Side-chain recognition between a nanobody and a bacterial toxin

A phenylalanine near the start of the target chain lay where a short strand met the leucine-bearing surface of a helix, with charged side chains on either side. The target was a toxin from Alphaproteobacteria, possibly one domain of a larger protein, and the binder was a nanobody. All structures described here were modeled, and every effect on binding is a computed estimate that has not been tested by experiment.

Target sequence: MRRLDFARAALADLDAIYRHSLTEFGEAQADHYAGMIDAAFQLLAEFPEAGVLVPDRVDGLRRRNVGAHAILYQALTNRVRIVRLLHQRMDPNRHL

Starting nanobody: QVQLQESGGGLVQAGGSLRLSCAASGGVSSIRKMAWFRQAPGKAREFAAGISLKTGSTDYEDSVKGRFTISRDNAKNTMYLQMNSLKPEDTAVYYCAASVDVINVITSSSDNYDYWGKGTQVTVSS

Here is the predicted structure of the unmutated complex.
Amino acid sequence: MRRLDFARAALADLDAIYRHSLTEFGEAQADHYAGMIDAAFQLLAEFPEAGVLVPDRVDGLRRRNVGAHAILYQALTNRVRIVRLLHQRMDPNRHL
Amino acid sequence: QVQLQESGGGLVQAGGSLRLSCAASGGVSSIRKMAWFRQAPGKAREFAAGISLKTGSTDYEDSVKGRFTISRDNAKNTMYLQMNSLKPEDTAVYYCAASVDVINVITSSSDNYDYWGKGTQVTVSS
């Protein structure tokens, strides 16, 4: 199992997702969705190649969907680096 | 405003034990995870152990697994690091860190933590 590491942009994405969920659906639903995302991070720590490679890149960026969002990450030698969380309709190459 | 205060550092012979404490005060209800980092002379500050306050999950840097145990007393808002079988390589300043990010997953990068104590020195003599 590899250690997780978060880019600052990914932390900002997570905060925005939680705040939006809190405003729209309340604390219980926001916490549930955050829990789904946490479980997806644990899956990637155990299975770093579970996400698909993002096309047209040389940096090994991968994508794994969770709920309405995509986790963009890199499977590095000793860790999984979470780069961004984007809404599924967003083009990763425009938002990285 | 979360404030963190470490205690329990000191001088100990190799093979000995210490227990570090980190008392949290201020907006403690917002804390999602806590960790111990350590900084040996001339080295970068490095993750040692972490705990998720919501799930109770723990994680450890490989060199301390089986020797260190992180725990939390929720009633006292205090995190502990039980350090057994200490080695000279464990000599460092130990820092308590806390994160209010919404993610409960333990992270190893120091820039993923929002609040820091001032540190407590641990010195392990051979």

Residues are numbered sequentially along each chain, not by an antibody scheme. The site comprised the target's strand from Arg3 to Phe6 and helical residues including Leu11, Leu14, Tyr18, Asp38 and Phe41. The nanobody reached it mainly through CDR3, its third binding loop. Each candidate was made from, and compared with, the best design so far, called the parent.

The first candidate combined T107N and D111P in CDR3. Thr107 had rested on the target's Phe6, while Asp111 had only grazed Phe6, Arg8 and Leu11. Computed binding went down, and the model gave no reliable placement of the nanobody. Asparagine lacks threonine's methyl group and proline restricts the backbone, so either edit could have unsettled the loop.

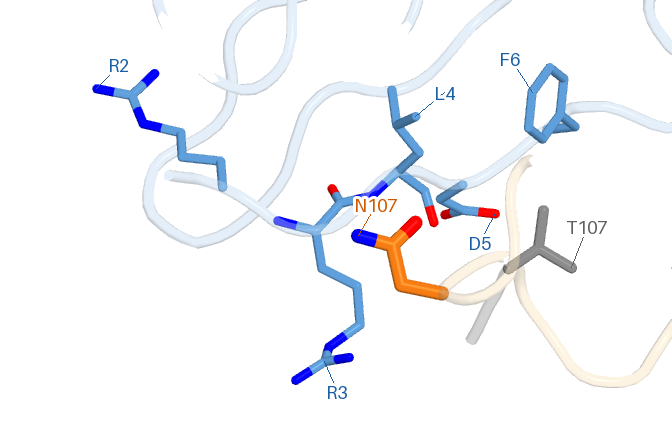
T107N is overlaid on the parent's pose, with the old side chain gray, the new one orange and target residues Arg2 to Phe6 blue. Only one of the repeated predictions is pictured each time, with dashes for its possible hydrogen bonds; a bond that most other predictions lack is treated as absent in the text.

The next candidate carried K54S, I103K and S109N. Lys54 in CDR2 had brushed the target's Asp31, Ile103 had packed against its Leu14 and Phe41, and Ser109 had hydrogen-bonded to its Asp5. The edits were predicted to weaken binding. No dependable complex emerged, but placing a charged lysine against two nonpolar side chains was a likely cost.

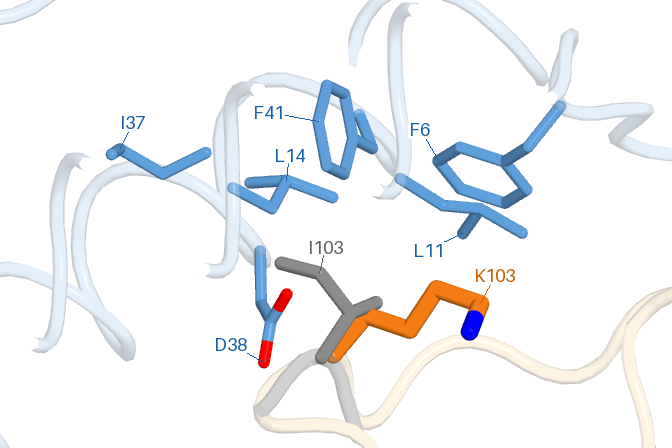
I103K is shown among target residues Phe6, Leu11, Leu14 and Phe41.

V102I came together with N112D. Val102 had lain against the target's Leu14 and Tyr18, and Asn112 had touched its Phe6 and Leu11 while hydrogen-bonding to the Phe6 backbone. Computed binding fell, leaving the pose uncertain. Aspartate cannot donate a side-chain hydrogen bond as asparagine can, which may have mattered, although the larger isoleucine could also have fitted poorly.

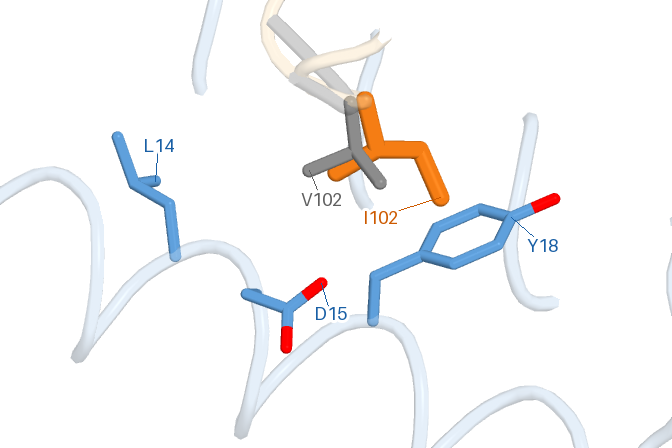
V102I is overlaid on the parent's pose beside target residues Leu14, Asp15 and Tyr18.

R32Q and I106V altered the edge of the interface, where Arg32 in CDR1 had skimmed the target's Tyr18 and Asp31, and Ile106 had just reached its Leu4. The pair was predicted to weaken binding and gave no trustworthy pose. Such faint original contacts did not explain the result.

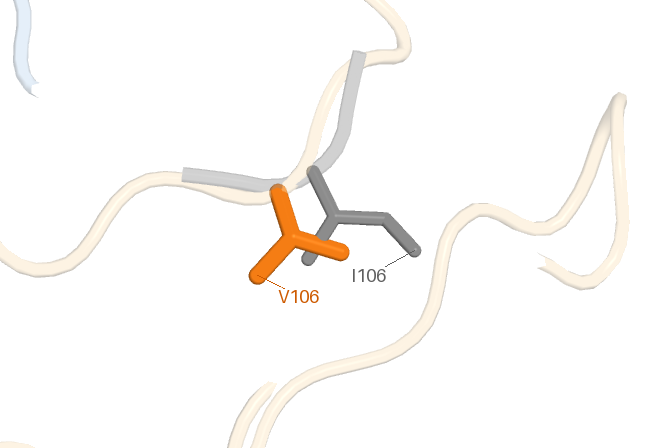
I106V is shown with no target residue close enough to be drawn.

Another candidate joined R32P to D59G. Arg32 had made only glancing contacts, whereas Asp59 in CDR2 had formed a salt bridge with the target's Arg3. Computed binding went down, with no settled arrangement of the chains. Glycine could not supply the charge for that bridge, and both glycine and proline may have changed the shapes of their loops.

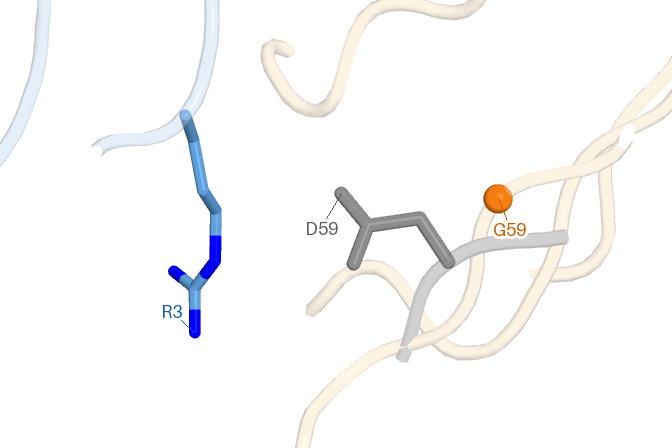
D59G is shown beside the target's Arg3.

R32Y and V105L replaced the peripheral Arg32 and a valine that had nestled among the target's Leu4, Asp38 and Phe41. These edits were predicted to weaken binding, and the new contacts could not be assigned. Leucine branches farther from the backbone than valine and may have had an unsuitable shape, though the tyrosine could have contributed.

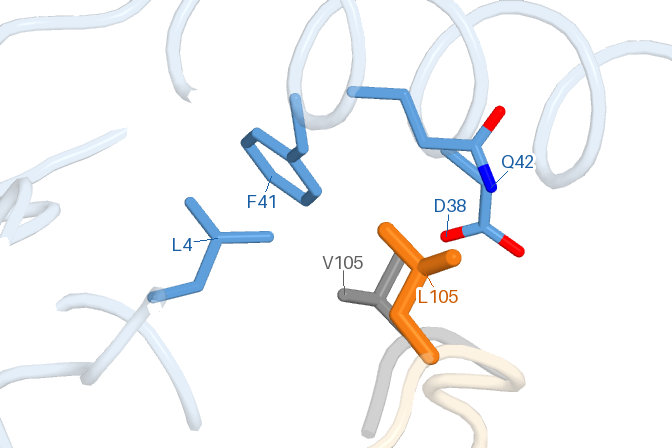
V105L is shown with target residues Leu4, Asp38, Phe41 and Gln42.

R32W and V105R changed the same two positions, one at the rim and one against the target's Leu4, Asp38 and Phe41. Computed binding dropped, again without a reliable pose. Arginine might in principle pair with Asp38, but its length and charge probably suited the nonpolar neighbors poorly. The tryptophan's share was unknown.

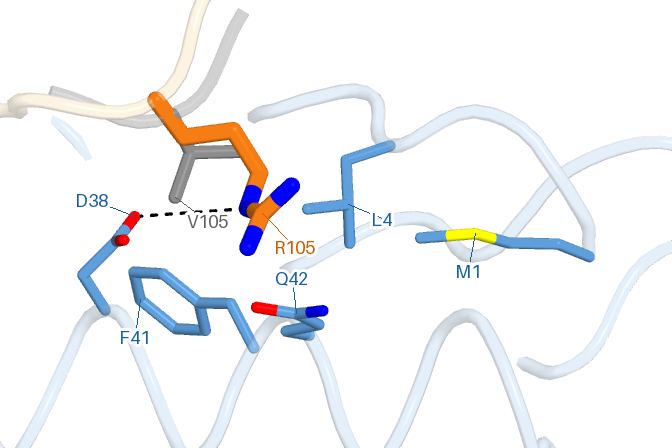
V105R is shown with target residues Met1, Leu4, Asp38, Phe41 and Gln42.

K54Y was then paired with I103K, replacing a light contact with the target's Asp31 and the packing against its Leu14 and Phe41. The combination was predicted to weaken binding, and the nanobody's placement was doubtful. A second loss with Lys103 suggested that this patch disfavored charge, although both candidates had also changed position 54.

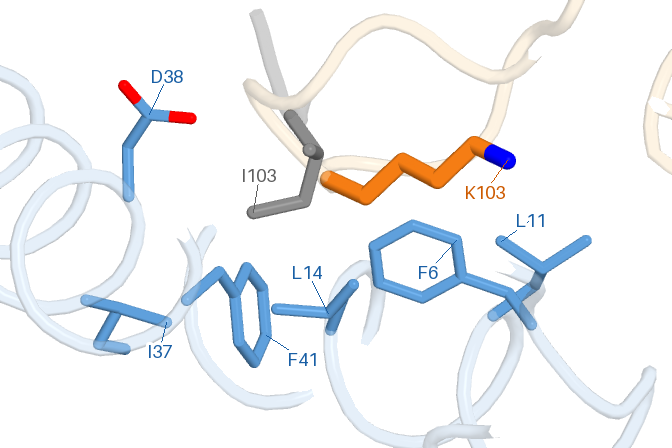
I103K is shown near target residues Leu14, Ile37, Asp38 and Phe41.

R32E and N104D introduced two acidic side chains. Arg32 had lain near the target's Tyr18 and Asp31, and Asn104 had hydrogen-bonded to its Asp38 through both backbone and side chain. Computed binding went down. The model offered no firm geometry, but repulsion was plausible, since each new carboxylate would have started near a target aspartate.

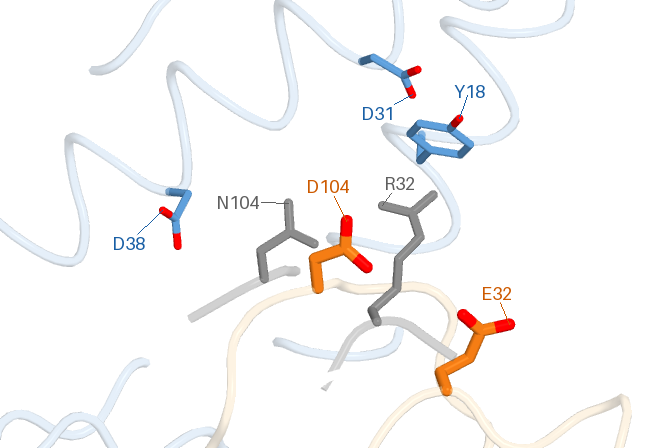
N104D and R32E are shown with target residues Tyr18, Asp31 and Asp38.

I103L and I106V exchanged one aliphatic residue for another at each position. Ile103 had leaned on the target's Leu14 and Phe41, while Ile106 had scarcely met its Leu4. The edits were predicted to weaken binding and left the pose unresolved. Nonpolar character alone was apparently insufficient, and branching or size may have mattered.

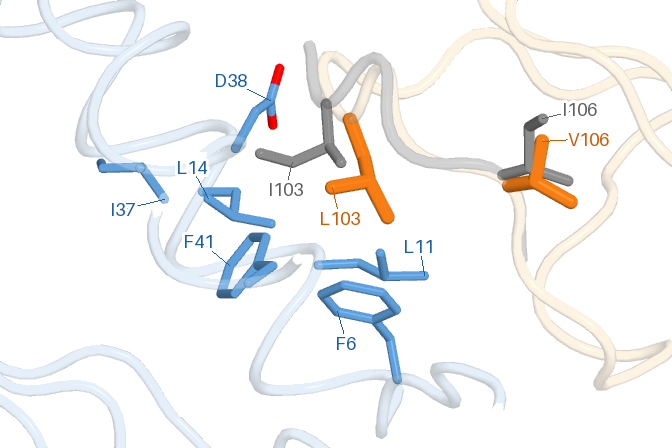
I103L and I106V are shown with target residues Phe6, Leu11, Leu14 and Phe41.

R32L accompanied N104Y, replacing the lightly engaged Arg32 and the asparagine bonded to the target's Asp38. Computed binding declined, and no convincing complex was found. A bulky tyrosine probably could not reproduce the short reach of the amide, although the edit at position 32 could not be excluded as a cause.

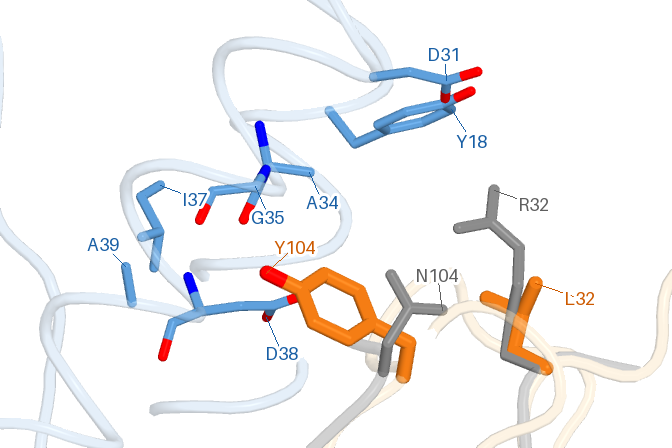
N104Y and R32L are overlaid on the parent's pose near target residues Tyr18, Asp31, Ala34 and Asp38.

I103V and S108Y shortened one CDR3 side chain and enlarged another. Ile103 had contacted the target's Leu14 and Phe41, and Ser108 its Arg3. The pair was predicted to strengthen binding, and this candidate became the parent. Val103 now met the target's Phe6 and Tyr108 lay against Arg3, although the nanobody's Asp59 lost its salt bridge to that arginine. The ring probably offered Arg3 a broader surface, while valine kept isoleucine's branching at the beta carbon, next to the backbone. Neither edit was tested alone.

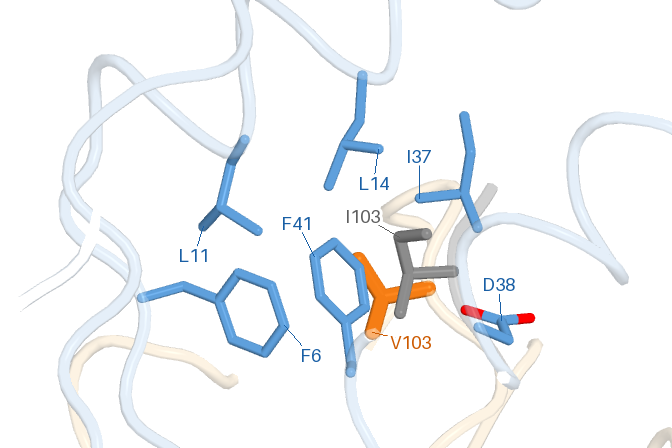
I103V is shown among target residues Phe6, Leu11, Leu14 and Phe41.

V105N and N112V followed. In the new parent, Val105 had touched the target's Leu4, Phe6, Asp38 and Gln42, and Asn112 had rested on Phe6 and bonded to its backbone. Computed binding went down sharply, with no credible pose. The likely trouble was a polar amide in a partly nonpolar recess, together with a valine whose side chain could not form the hydrogen bond.

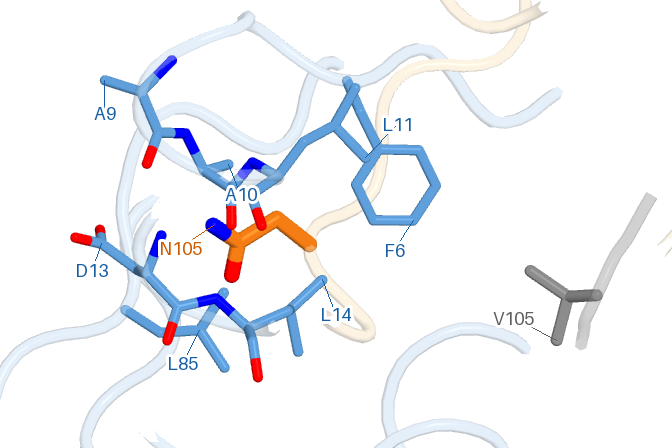
V105N is overlaid on the parent's pose, with target residues including Phe6, Leu11 and Leu14.

D101F and S109V replaced two polar residues. Asp101 had sat against the target's Leu11, and Ser109 had hydrogen-bonded to its Asp5 and Arg79. The edits were predicted to strengthen binding greatly, and both were carried forward. Phe101 packed against Leu11, while Val109 touched Asp5 without the former hydrogen bonds. Covering a leucine with an aromatic ring instead of a carboxylate was a plausible source of the gain, but the valine's contribution could not be separated.

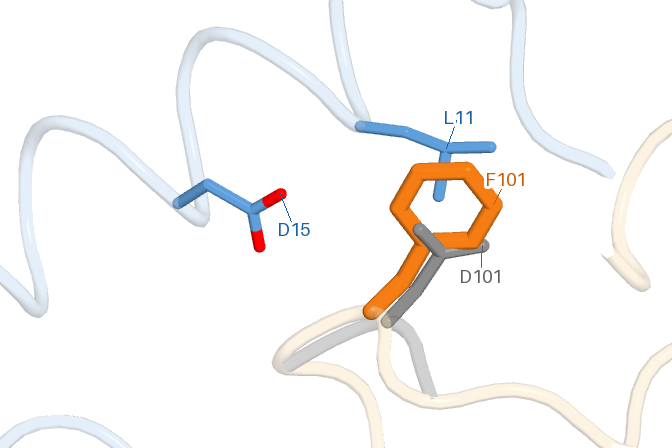
D101F is shown beside target residues Leu11 and Asp15.

The next candidate contained V100T, V105I and S110P. Val100 and Ser110 had made no persistent target contact, while Val105 had met the target's Leu4, Phe6, Asp38 and Gln42. Computed binding went up, and all three edits entered the parent. Ile105 touched Leu4, Asp38, Phe41 and Gln42, and the nanobody's Val103 gave up a contact it had acquired with the target's Leu14. Isoleucine may have filled the recess better while retaining beta branching, and proline may have stiffened the loop.

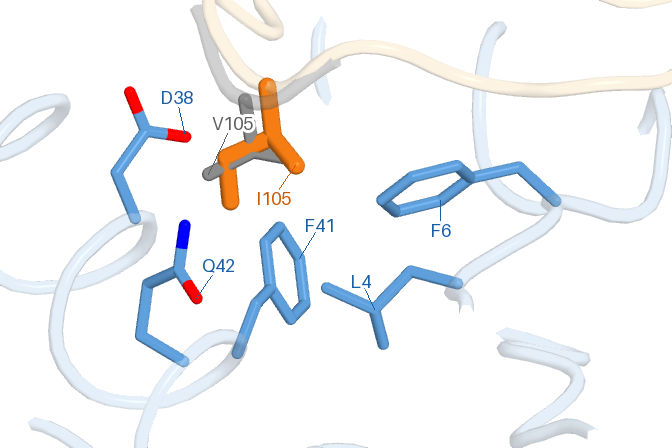
V105I is shown with target residues Leu4, Phe6, Asp38, Phe41 and Gln42.

F101Y, T107V and Y108W were made together. Phe101 had covered the target's Leu11, Thr107 had touched its Phe6, and Tyr108 had lain along its Arg3 and Asp5, with a backbone hydrogen bond to Asp5. The set was predicted to weaken binding. The new residues still met Leu11, Phe6 and Arg3, respectively, but Trp108 no longer engaged Asp5. Arg3 lost a hydrogen bond from the backbone of the nanobody's Tyr60 and the salt bridge with Asp59, which the parent had regained. The nanobody's Asp111 also stopped packing against the target's Arg8, though Asn104 gained a backbone bond to the target's Asp38. The larger indole may have displaced its neighbors along the strand.

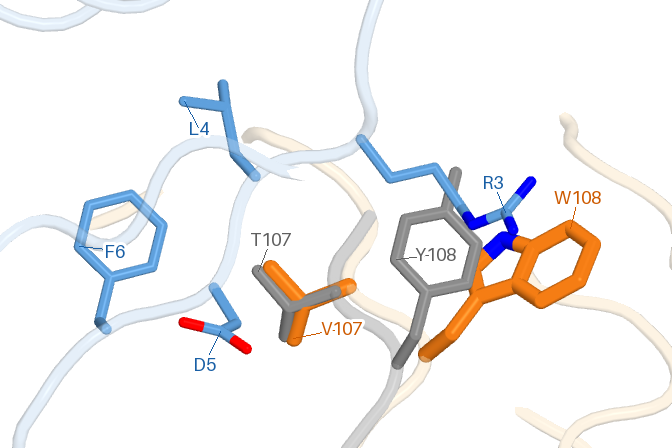
Y108W and T107V are shown along target residues Arg3 to Phe6.

F101I and T107N changed the residues lying on the target's Leu11 and Phe6. Computed binding fell steeply. Ile101 reached both Leu11 and Leu14, and Asn107 stayed on Phe6. Val103 gained contacts with the target's Leu14 and Phe41, and Asn104 a backbone bond to its Asp38, but Ile105 left Asp38 and Tyr108 lost its backbone bond to the target's Asp5. The loop may have shifted toward the helices at the strand's expense, although the contacts did not explain so large a decline.

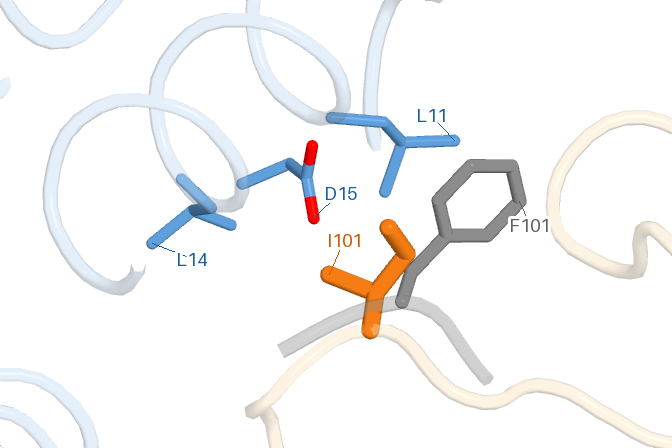
F101I is shown with target residues Leu11, Leu14 and Asp15.

N104H and I105D altered adjacent residues. Asn104 had hydrogen-bonded to the target's Asp38, and Ile105 had fitted among its Leu4, Asp38, Phe41 and Gln42. The edits were predicted to weaken binding greatly, and the complex could not be modeled reliably. Aspartate probably sacrificed nonpolar packing while bringing a like charge toward Asp38, and histidine may have imitated the amide poorly.

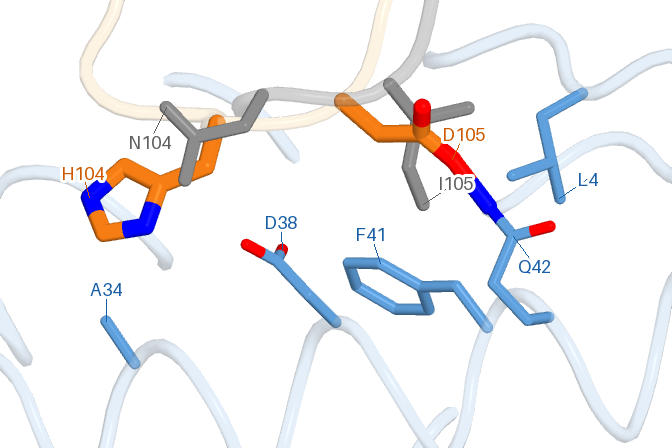
I105D and N104H are shown with target residues Leu4, Ala34, Asp38, Phe41 and Gln42.

Y108H and V109R lay along the target's strand, where Tyr108 had engaged Arg3 and Asp5, and Val109 had touched Asp5. Computed binding went down by a wide margin. His108 touched and hydrogen-bonded to Arg3 but lost Asp5, while Arg109 rested on Asp5 close to the target's Arg81. The nanobody's Asp59 and Tyr60 lost their bonds to Arg3, and Ile105 its contact with the target's Asp38. Repulsion between Arg109 and Arg81, along with the smaller ring, probably outweighed the new hydrogen bond.

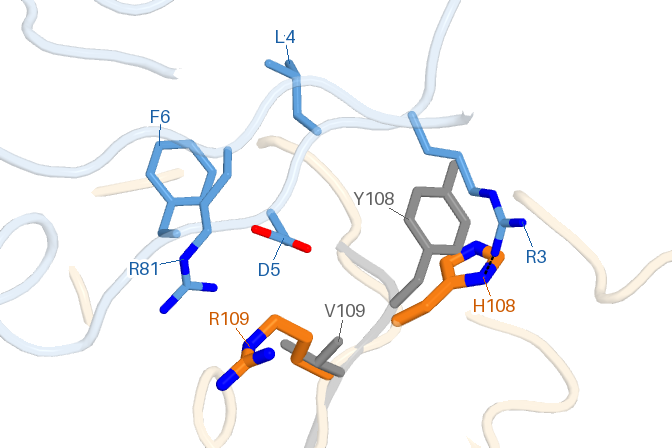
Y108H and V109R are shown with target residues Arg3 to Phe6 and Arg81.

The best design overall carried V100T, D101F, I103V, V105I, S108Y, S109V and S110P, all in CDR3. Its computed binding was far stronger than that of the starting nanobody, and its interface was modeled with confidence.

Final nanobody: QVQLQESGGGLVQAGGSLRLSCAASGGVSSIRKMAWFRQAPGKAREFAAGISLKTGSTDYEDSVKGRFTISRDNAKNTMYLQMNSLKPEDTAVYYCAASTFVVNIITYVPDNYDYWGKGTQVTVSS

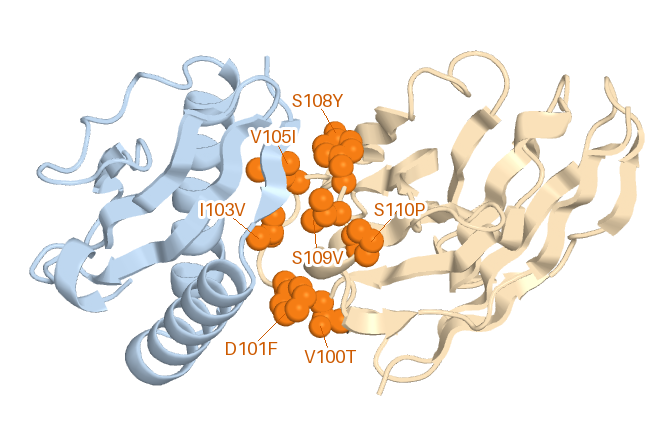
The whole final complex is shown with the target pale blue, the nanobody pale orange and the side chains that differ from the start as orange spheres.

The predictions favored a binder that covered this target's nonpolar surface with closely fitted side chains, although the grouping of edits makes each preference an inference. Phenylalanine was favored at binder position 101, against the target's Leu11. Beta-branched residues suited the middle of the site, with Val102 on the target's Tyr18, Val103 and Thr107 on its Phe6, and Ile105 between its Leu4 and Phe41. At position 108, tyrosine appeared to fit the target's Arg3 and Asp5 better than serine, histidine or tryptophan, with a small, uncharged valine beside it at 109.

Around that core, the predictions favored keeping the polar links: the binder's Asp59 and framework Tyr60 backbone to the target's Arg3, Asn104 to its Asp38, Asp111 to its Arg8, and Asn112 to its Phe6 backbone. They disfavored designs with a charge or a leucine at 103 or 105, an asparagine at 105 or 107, an acid facing the target's Asp38, or an arginine near its Arg81. Added contacts on the helices did not bring stronger predicted binding when hydrogen bonds to the strand were lost.